The surface this nanobody covers is made of a stretch of loop, one side of a helix and the end of a nearby strand, with acidic side chains scattered among hydrophobic ones. It belongs to a DUF7716 domain-containing protein from Oscillospiraceae, and the sequence shown may be just one domain of that protein. Every structure and binding outcome here comes from a model's predictions, not from measurement.

The target: MENMQITTIKDALINAPNLLWSDSLFLPDTLIWELETKAVICDPDDVESEDDEIPQIAKEMGLPLSIGIQDIQQVMDNARQQVEDCSIEQLFEAFLYYYDNDAFIEF

The starting nanobody: EVQLVESGGGLVQAGGSLRLFCAASGFTLKRAAAAWLRQAPGKRREWVALILRANSTEYADSVKDRFTISRDNAKNTVSLQMNSLKPEDTAIYFCARITPTGSILWGQGTQVTVSS

This is the structural model for those sequences.
Amino acid sequence: MENMQITTIKDALINAPNLLWSDSLFLPDTLIWELETKAVICDPDDVESEDDEIPQIAKEMGLPLSIGIQDIQQVMDNARQQVEDCSIEQLFEAFLYYYDNDAFIEF
Amino acid sequence: EVQLVESGGGLVQAGGSLRLFCAASGFTLKRAAAAWLRQAPGKRREWVALILRANSTEYADSVKDRFTISRDNAKNTVSLQMNSLKPEDTAIYFCARITPTGSILWGQGTQVTVSS
């Protein structure tokens, strides 16, 4: 419980360097994601039973999808290597591209 | 290059069944939101069925309980099972992949014709 963080996609991308690499960002199963989309950061292995696939907070908030914080950190680093002073819109584009393609965007 | 290719369309009698397939190449449908839409002659393209990234499904009222959308990750396909077909279901059916930003990749469409 104490190791969970309710957040937005925007704040997760901005704060990625300060997040724990072994956590995951949990996301809603909605058609569209936006920067203000609510999400949760927590330990993906912090489940109530071995039959549970995701943490209780993620289930309670309806957040069945996830991506590892280490992956987000790598995506943000890659974007910043290509574009100095990336805007949040560029970081978001890179994040979504990675989620869809399992590959880094090329600007 | 990425693309979607529909198949399974054809001529069928009213009350019959047909299964459409949508195959993806150049990308995976495993984590994608996908949809079927249709366009009858002289009409606007209308939404038919949607499968979300965690496999929740939604249907237009006109096809609810008759059509079923499903995903096959092993074949990298999405399909539409169409039962109890009516002449009103006659249309070109399109498969679509929808990104989280709302960008849409369309297939070429497949014709379904339901005769009375």

Residues are numbered sequentially along each chain, without an antibody numbering scheme. At the start, the binder's CDR2 lies against the target's D29–L31 loop and the neighbouring P64 and L65. CDR3 meets target L31 and W33, along with L96 and D100 on the helix, while CDR1 reaches target Y99 and D102.

In each round, a script makes one or two substitutions in the template, meaning the best design so far, and the result is compared with that template.

Round 1 makes R53V in CDR2, and the design is predicted to bind worse. The binder's arginine hydrogen-bonds to the backbone of target T30 and L31 and packs against L65, while its own backbone bonds to D29. Valine is short and has no polar group to offer the loop, which may explain the loss. The model cannot place this variant confidently, so its contacts are unknown.

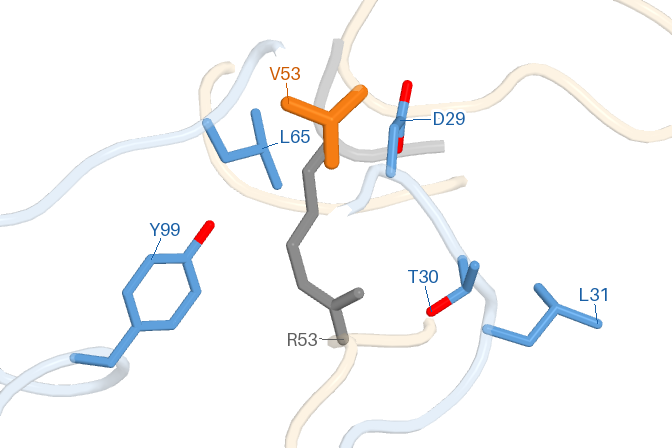
R53V near target D29, T30, L31 and L65, with the old side chain in gray, the new one in orange and target residues in blue. In every panel, a dashed line is a polar contact in that particular model; the description keeps to bonds found in a majority of the models.

Round 2 combines R53Y with A54G and scores far below the template. Binder A54 packs against target D29, P64 and L65, and hydrogen-bonds to D29 through its backbone. Glycine removes the methyl group and loosens the chain, while tyrosine puts a rigid ring where arginine reached the loop. No reliable complex emerges, and either change could be responsible.

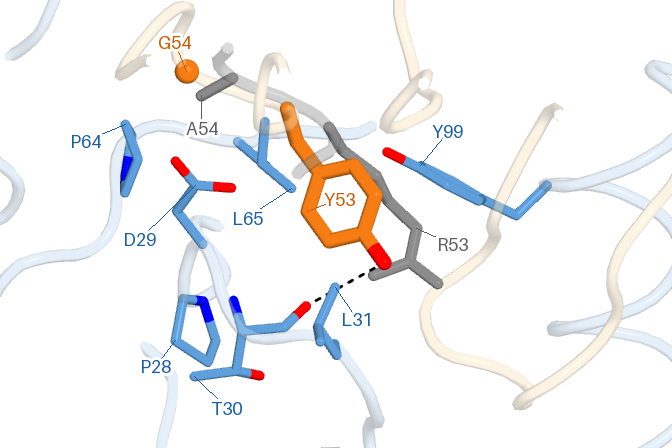
R53Y and A54G beside target D29, T30, L31, P64 and L65.

Round 3 pairs L52G with S56T, both in CDR2, and computed binding goes down. Binder L52 rests on target D29 and L31, whereas S56 only grazes D29. Losing the whole leucine side chain seems the likelier cause, but the pair is not separated and the binding geometry is uncertain.

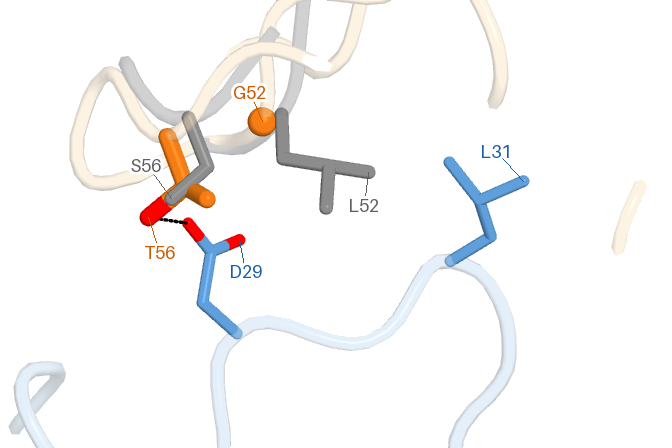
L52G and S56T with target D29 and L31.

Round 4 tries R53H, which underperforms in silico by a wide margin. Histidine can donate hydrogen bonds, but it is shorter than arginine and usually uncharged. With no dependable structure to inspect, one inference fits valine, tyrosine and histidine alike: reaching the backbone of target T30 and L31 may take arginine's long, flexible side chain and charged tip.

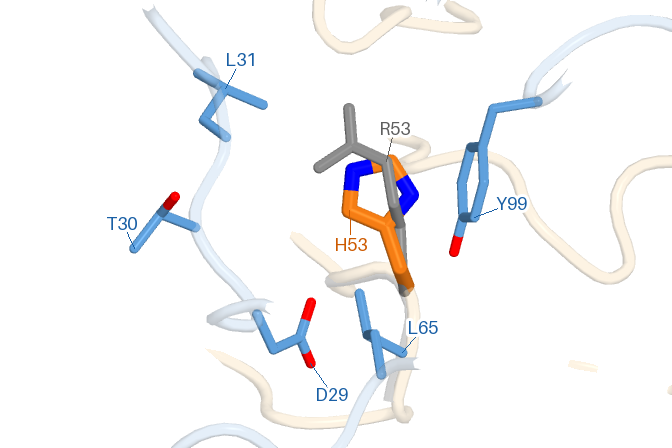
R53H next to target D29, T30, L31 and L65.

Round 5 brings R31L to CDR1, a substitution predicted to be deleterious. Binder R31 forms a salt bridge with target D102, packs on Y99 and hydrogen-bonds to that tyrosine's backbone. Leucine could in principle keep some packing, but it cannot make either polar interaction. The variant's position on the target is unresolved.

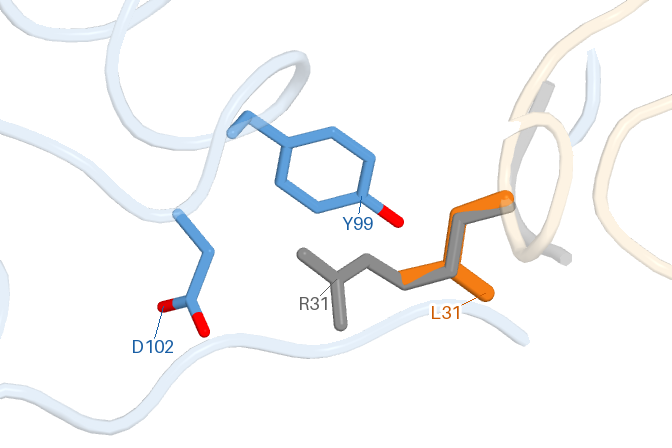
R31L alongside target Y99 and D102.

Round 6 makes A33G in CDR1 and A54Q in CDR2, and computed binding falls sharply. Binder A33 has only a glancing contact with target L31. Glutamine at 54 may be too large for the space that alanine occupies among target D29, P64 and L65, though the model offers no trustworthy arrangement and the glycine may contribute too.

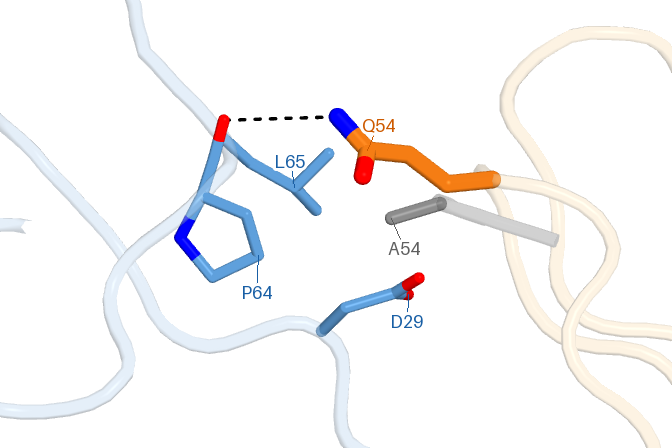
A54Q among target D29, P64 and L65.

Round 7 tests L50F in CDR2, and it scores below the template. The binder's leucine just brushes target L31. A larger hydrophobic side chain can sometimes close such a gap, but here the model loses confidence in the complex, and that faint original contact does not explain why.

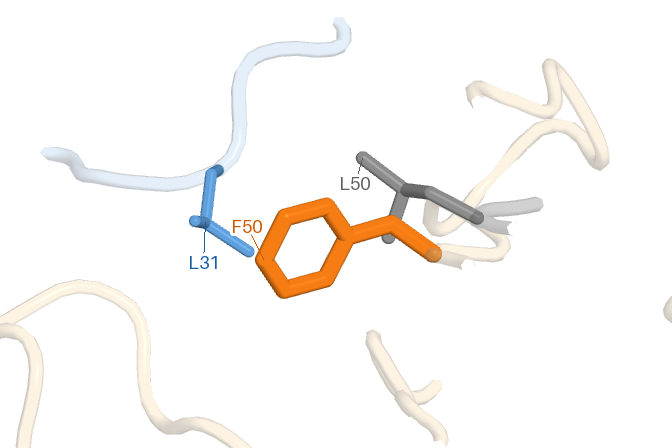
L50F near target L31.

With A54S in round 8, the nanobody is predicted to bind worse. Serine adds only a hydroxyl to alanine, yet the variant cannot be placed with any certainty. Beside the nonpolar surfaces of target P64 and L65, even that group may be too much bulk, or may be buried without a hydrogen-bonding partner.

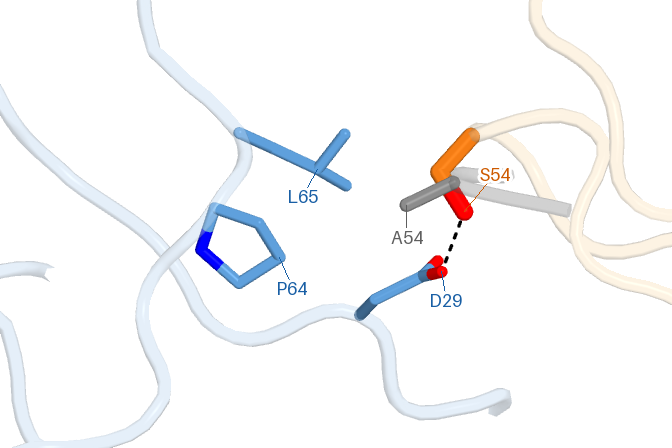
A54S against target D29, P64 and L65.

Round 9 joins A54H to G102D in CDR3, and the pair is predicted to be strongly deleterious. Histidine brings a ring into alanine's small space by target P64 and L65. Binder G102 lies just within reach of target I32, and aspartate there adds negative charge facing an already acidic protein. Both are plausible liabilities, and no convincing complex is available to distinguish them.

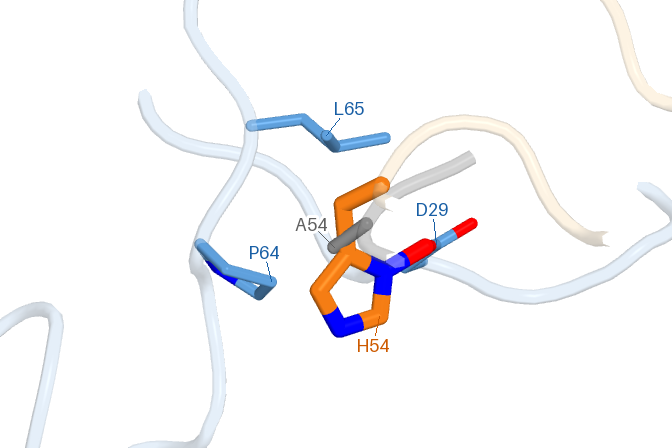
A54H with target D29, P64 and L65.

Round 10 makes L52M and R53Y, and the design scores far below the template. Methionine is a fairly mild replacement for the leucine on target D29 and L31, whereas tyrosine removes the arginine that bonds to the loop backbone. The geometry is again uncertain. Round 2 also points toward the tyrosine, although it is not tested alone in either round.

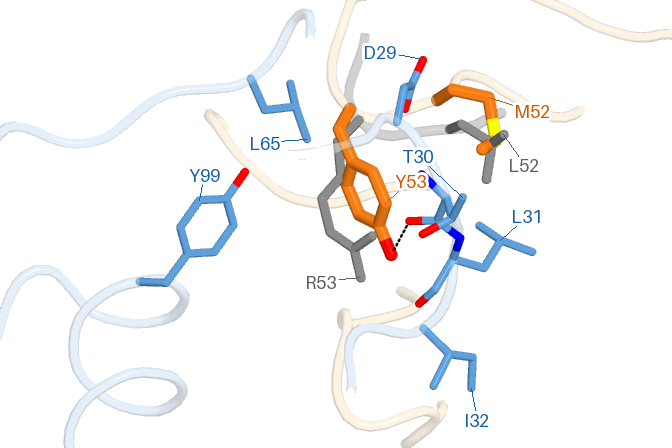
R53Y and L52M by target D29, T30, L31 and L65.

Round 11 combines L52K in CDR2 with T99F in CDR3, and the result outperforms the template in silico. Binder K52 keeps leucine's packing on target D29 but gives up L31. Its positive charge may suit the acidic surroundings, although no salt bridge to it appears. Binder F99 only skims target L31 and D100, where threonine had packed on D100.

The gains show up elsewhere: binder L50 and R53 now pack on target L31, and binder R97 forms a salt bridge with target D100. This suggests that the interface settles a little differently, an effect that cannot be assigned to either substitution alone. Both are carried into the new template.

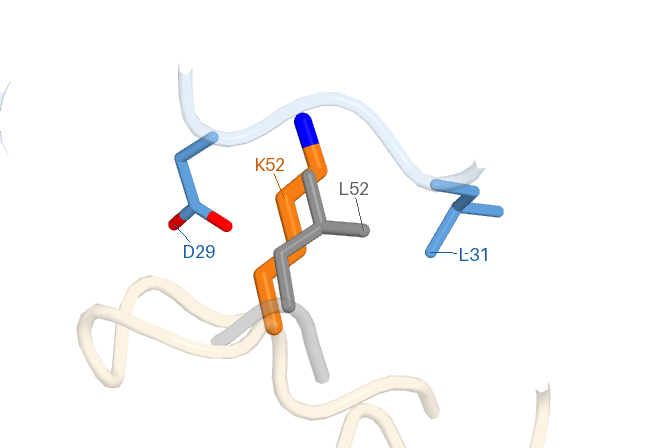
L52K beside target D29 and L31.

Round 12 tries T101I in CDR3, which is predicted to be neutral. In the current template, the binder's threonine makes only slight contact with target I32 and L96. Isoleucine packs against target F92 and L96, but the added hydrophobic contact brings no clear benefit, so the template keeps its threonine.

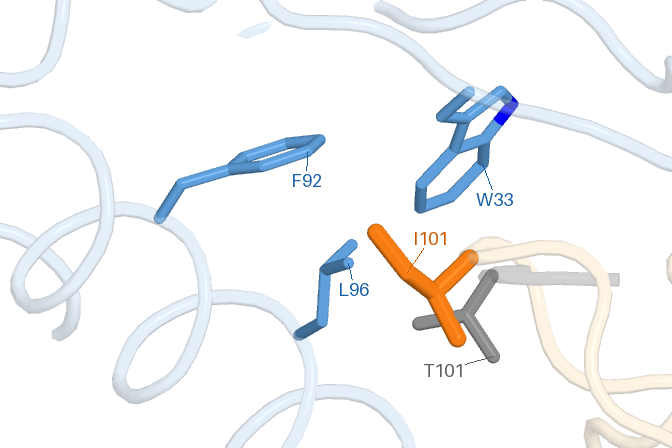
T101I near target W33, F92 and L96.

In round 13, R31E and R97Y go in together, and computed binding drops steeply. Binder R31 had paired with target D102, and glutamate sets like charges against each other there. Binder R97, in CDR3, had packed on target D100 and formed a salt bridge that tyrosine cannot make. The variant has no reliable modelled position, and the loss could reflect either charge pair or both.

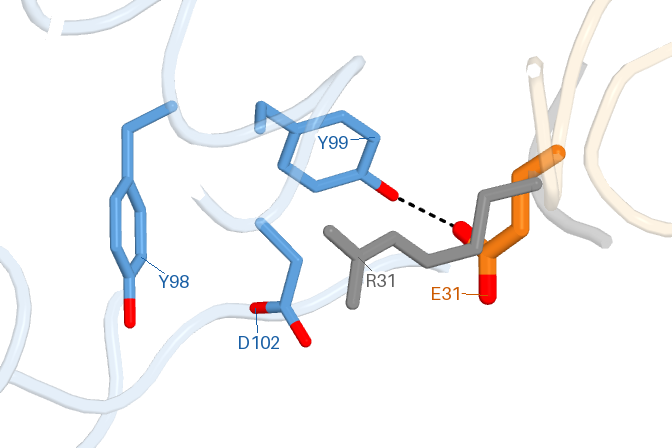
R31E with target Y98, Y99 and D102.

Round 14 makes A54R, and the nanobody is predicted to bind much worse. A positive charge near target D29 might look attractive, but arginine is far larger than the alanine tucked against P64 and L65. Although the model cannot settle on a complex, the pattern at binder position 54 suggests a snug, nonpolar site where a methyl group is about the right size.

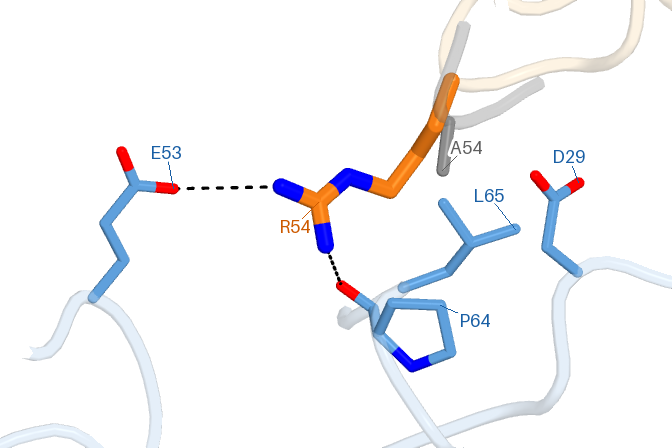
A54R near target D29, E53, P64 and L65.

Round 15 tests T101S, and it scores above the template. Serine retains only a light touch on target L96 and loses threonine's marginal contact with I32, while binder F99 now packs on target D100. Dropping a methyl group may let CDR3 seat itself better. Given the neutral result for isoleucine, direct packing from position 101 seems to matter little. Serine joins the template.

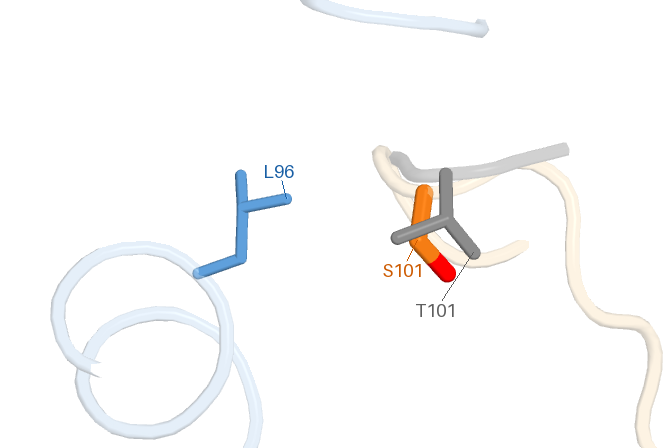
T101S next to target L96.

Round 16 introduces P100L in CDR3, and computed binding goes up by a large margin. The binder's proline packs on target W33 and D100 and makes a backbone-to-backbone hydrogen bond with W33. Leucine keeps all of this, extends the packing to target L96 and Y99, and adds a hydrogen bond from its backbone to target D100.

Two features probably help. Leucine reaches further into the hydrophobic space between the target's loop and helix, and it has a backbone NH to donate, which proline lacks. The substitution is carried forward.

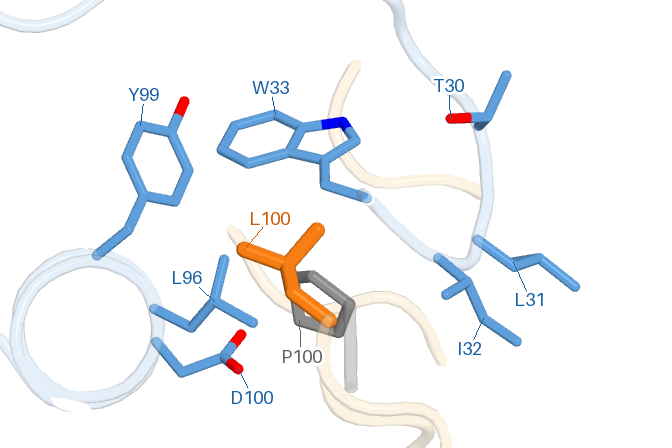
P100L among target W33, L96, Y99 and D100.

Round 17 makes L100W, which falls far short of the template in silico. Tryptophan still packs on target W33, L96, Y99 and D100, keeps the backbone bond to D100, and also reaches T30, L31, I32 and L65. However, the backbone-to-backbone bond with W33 disappears, binder K52 leaves target D29, and binder I98 leaves target L31. The large ring appears to overfill the space and push its neighbours off the target, so leucine stays.

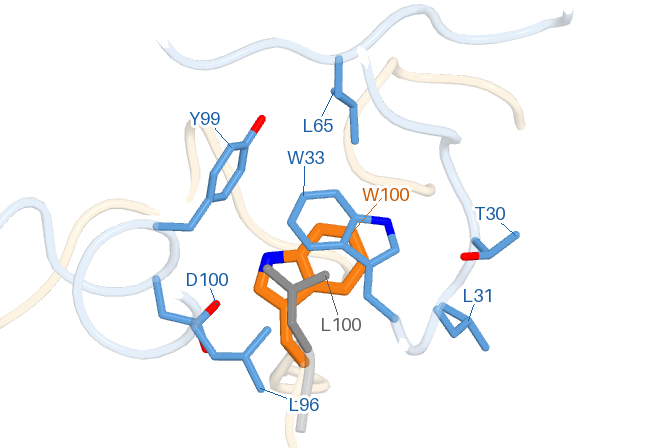
L100W surrounded by target T30, L31, W33, L65, L96, Y99 and D100.

The best design is the one from round 16, carrying L52K, T99F, P100L and T101S. It is predicted to bind far better than the starting nanobody, and its interface is modelled with confidence.

Its sequence: EVQLVESGGGLVQAGGSLRLFCAASGFTLKRAAAAWLRQAPGKRREWVALIKRANSTEYADSVKDRFTISRDNAKNTVSLQMNSLKPEDTAIYFCARIFLSGSILWGQGTQVTVSS

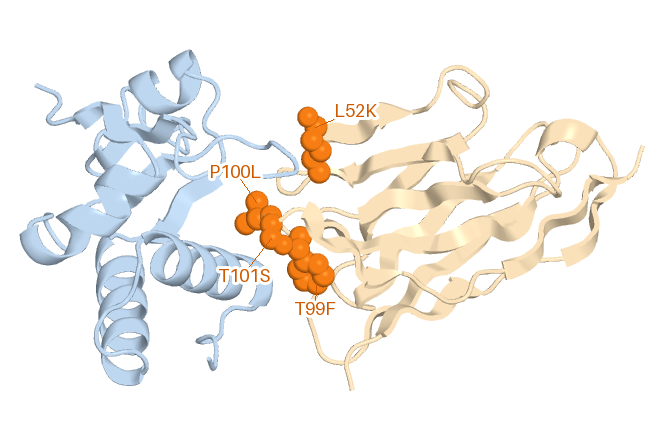
The whole final complex, with the target in pale blue, the binder in pale orange and the side chains that differ from the start as orange spheres.

For this target, the predictions favor a binder that holds the D29–L31 loop with CDR2 and fits CDR3 between that loop and the helix. Binder position 53 does best as arginine, which bonds to the loop backbone, packs on target L65 and, in the final model, also forms a salt bridge with target D100. Position 54 does best as alanine, close against target D29 and P64. Position 100 calls for a medium-sized hydrophobic side chain such as leucine, packed among target W33, L96 and Y99, with its backbone able to bond to target W33 and D100.

Around this core, binder L50 and I98 cover target L31, and binder R97 pairs with target D100. Binder K52 and F99 are favored as a pair, resting on target D29 and D100 respectively, and serine is the preferred residue at 101. Binder R31 also seems worth keeping, since both designs that replace it score lower, although it is not among the final model's main contacts.

The predictions argue against removing the arginines that face this acidic surface, and against adding bulk where the fit is already close: anything tried that is larger than alanine at binder position 54, phenylalanine at 50 or tryptophan at 100. Extra packing appears to help only when the backbone hydrogen bonds and neighbouring contacts stay in place.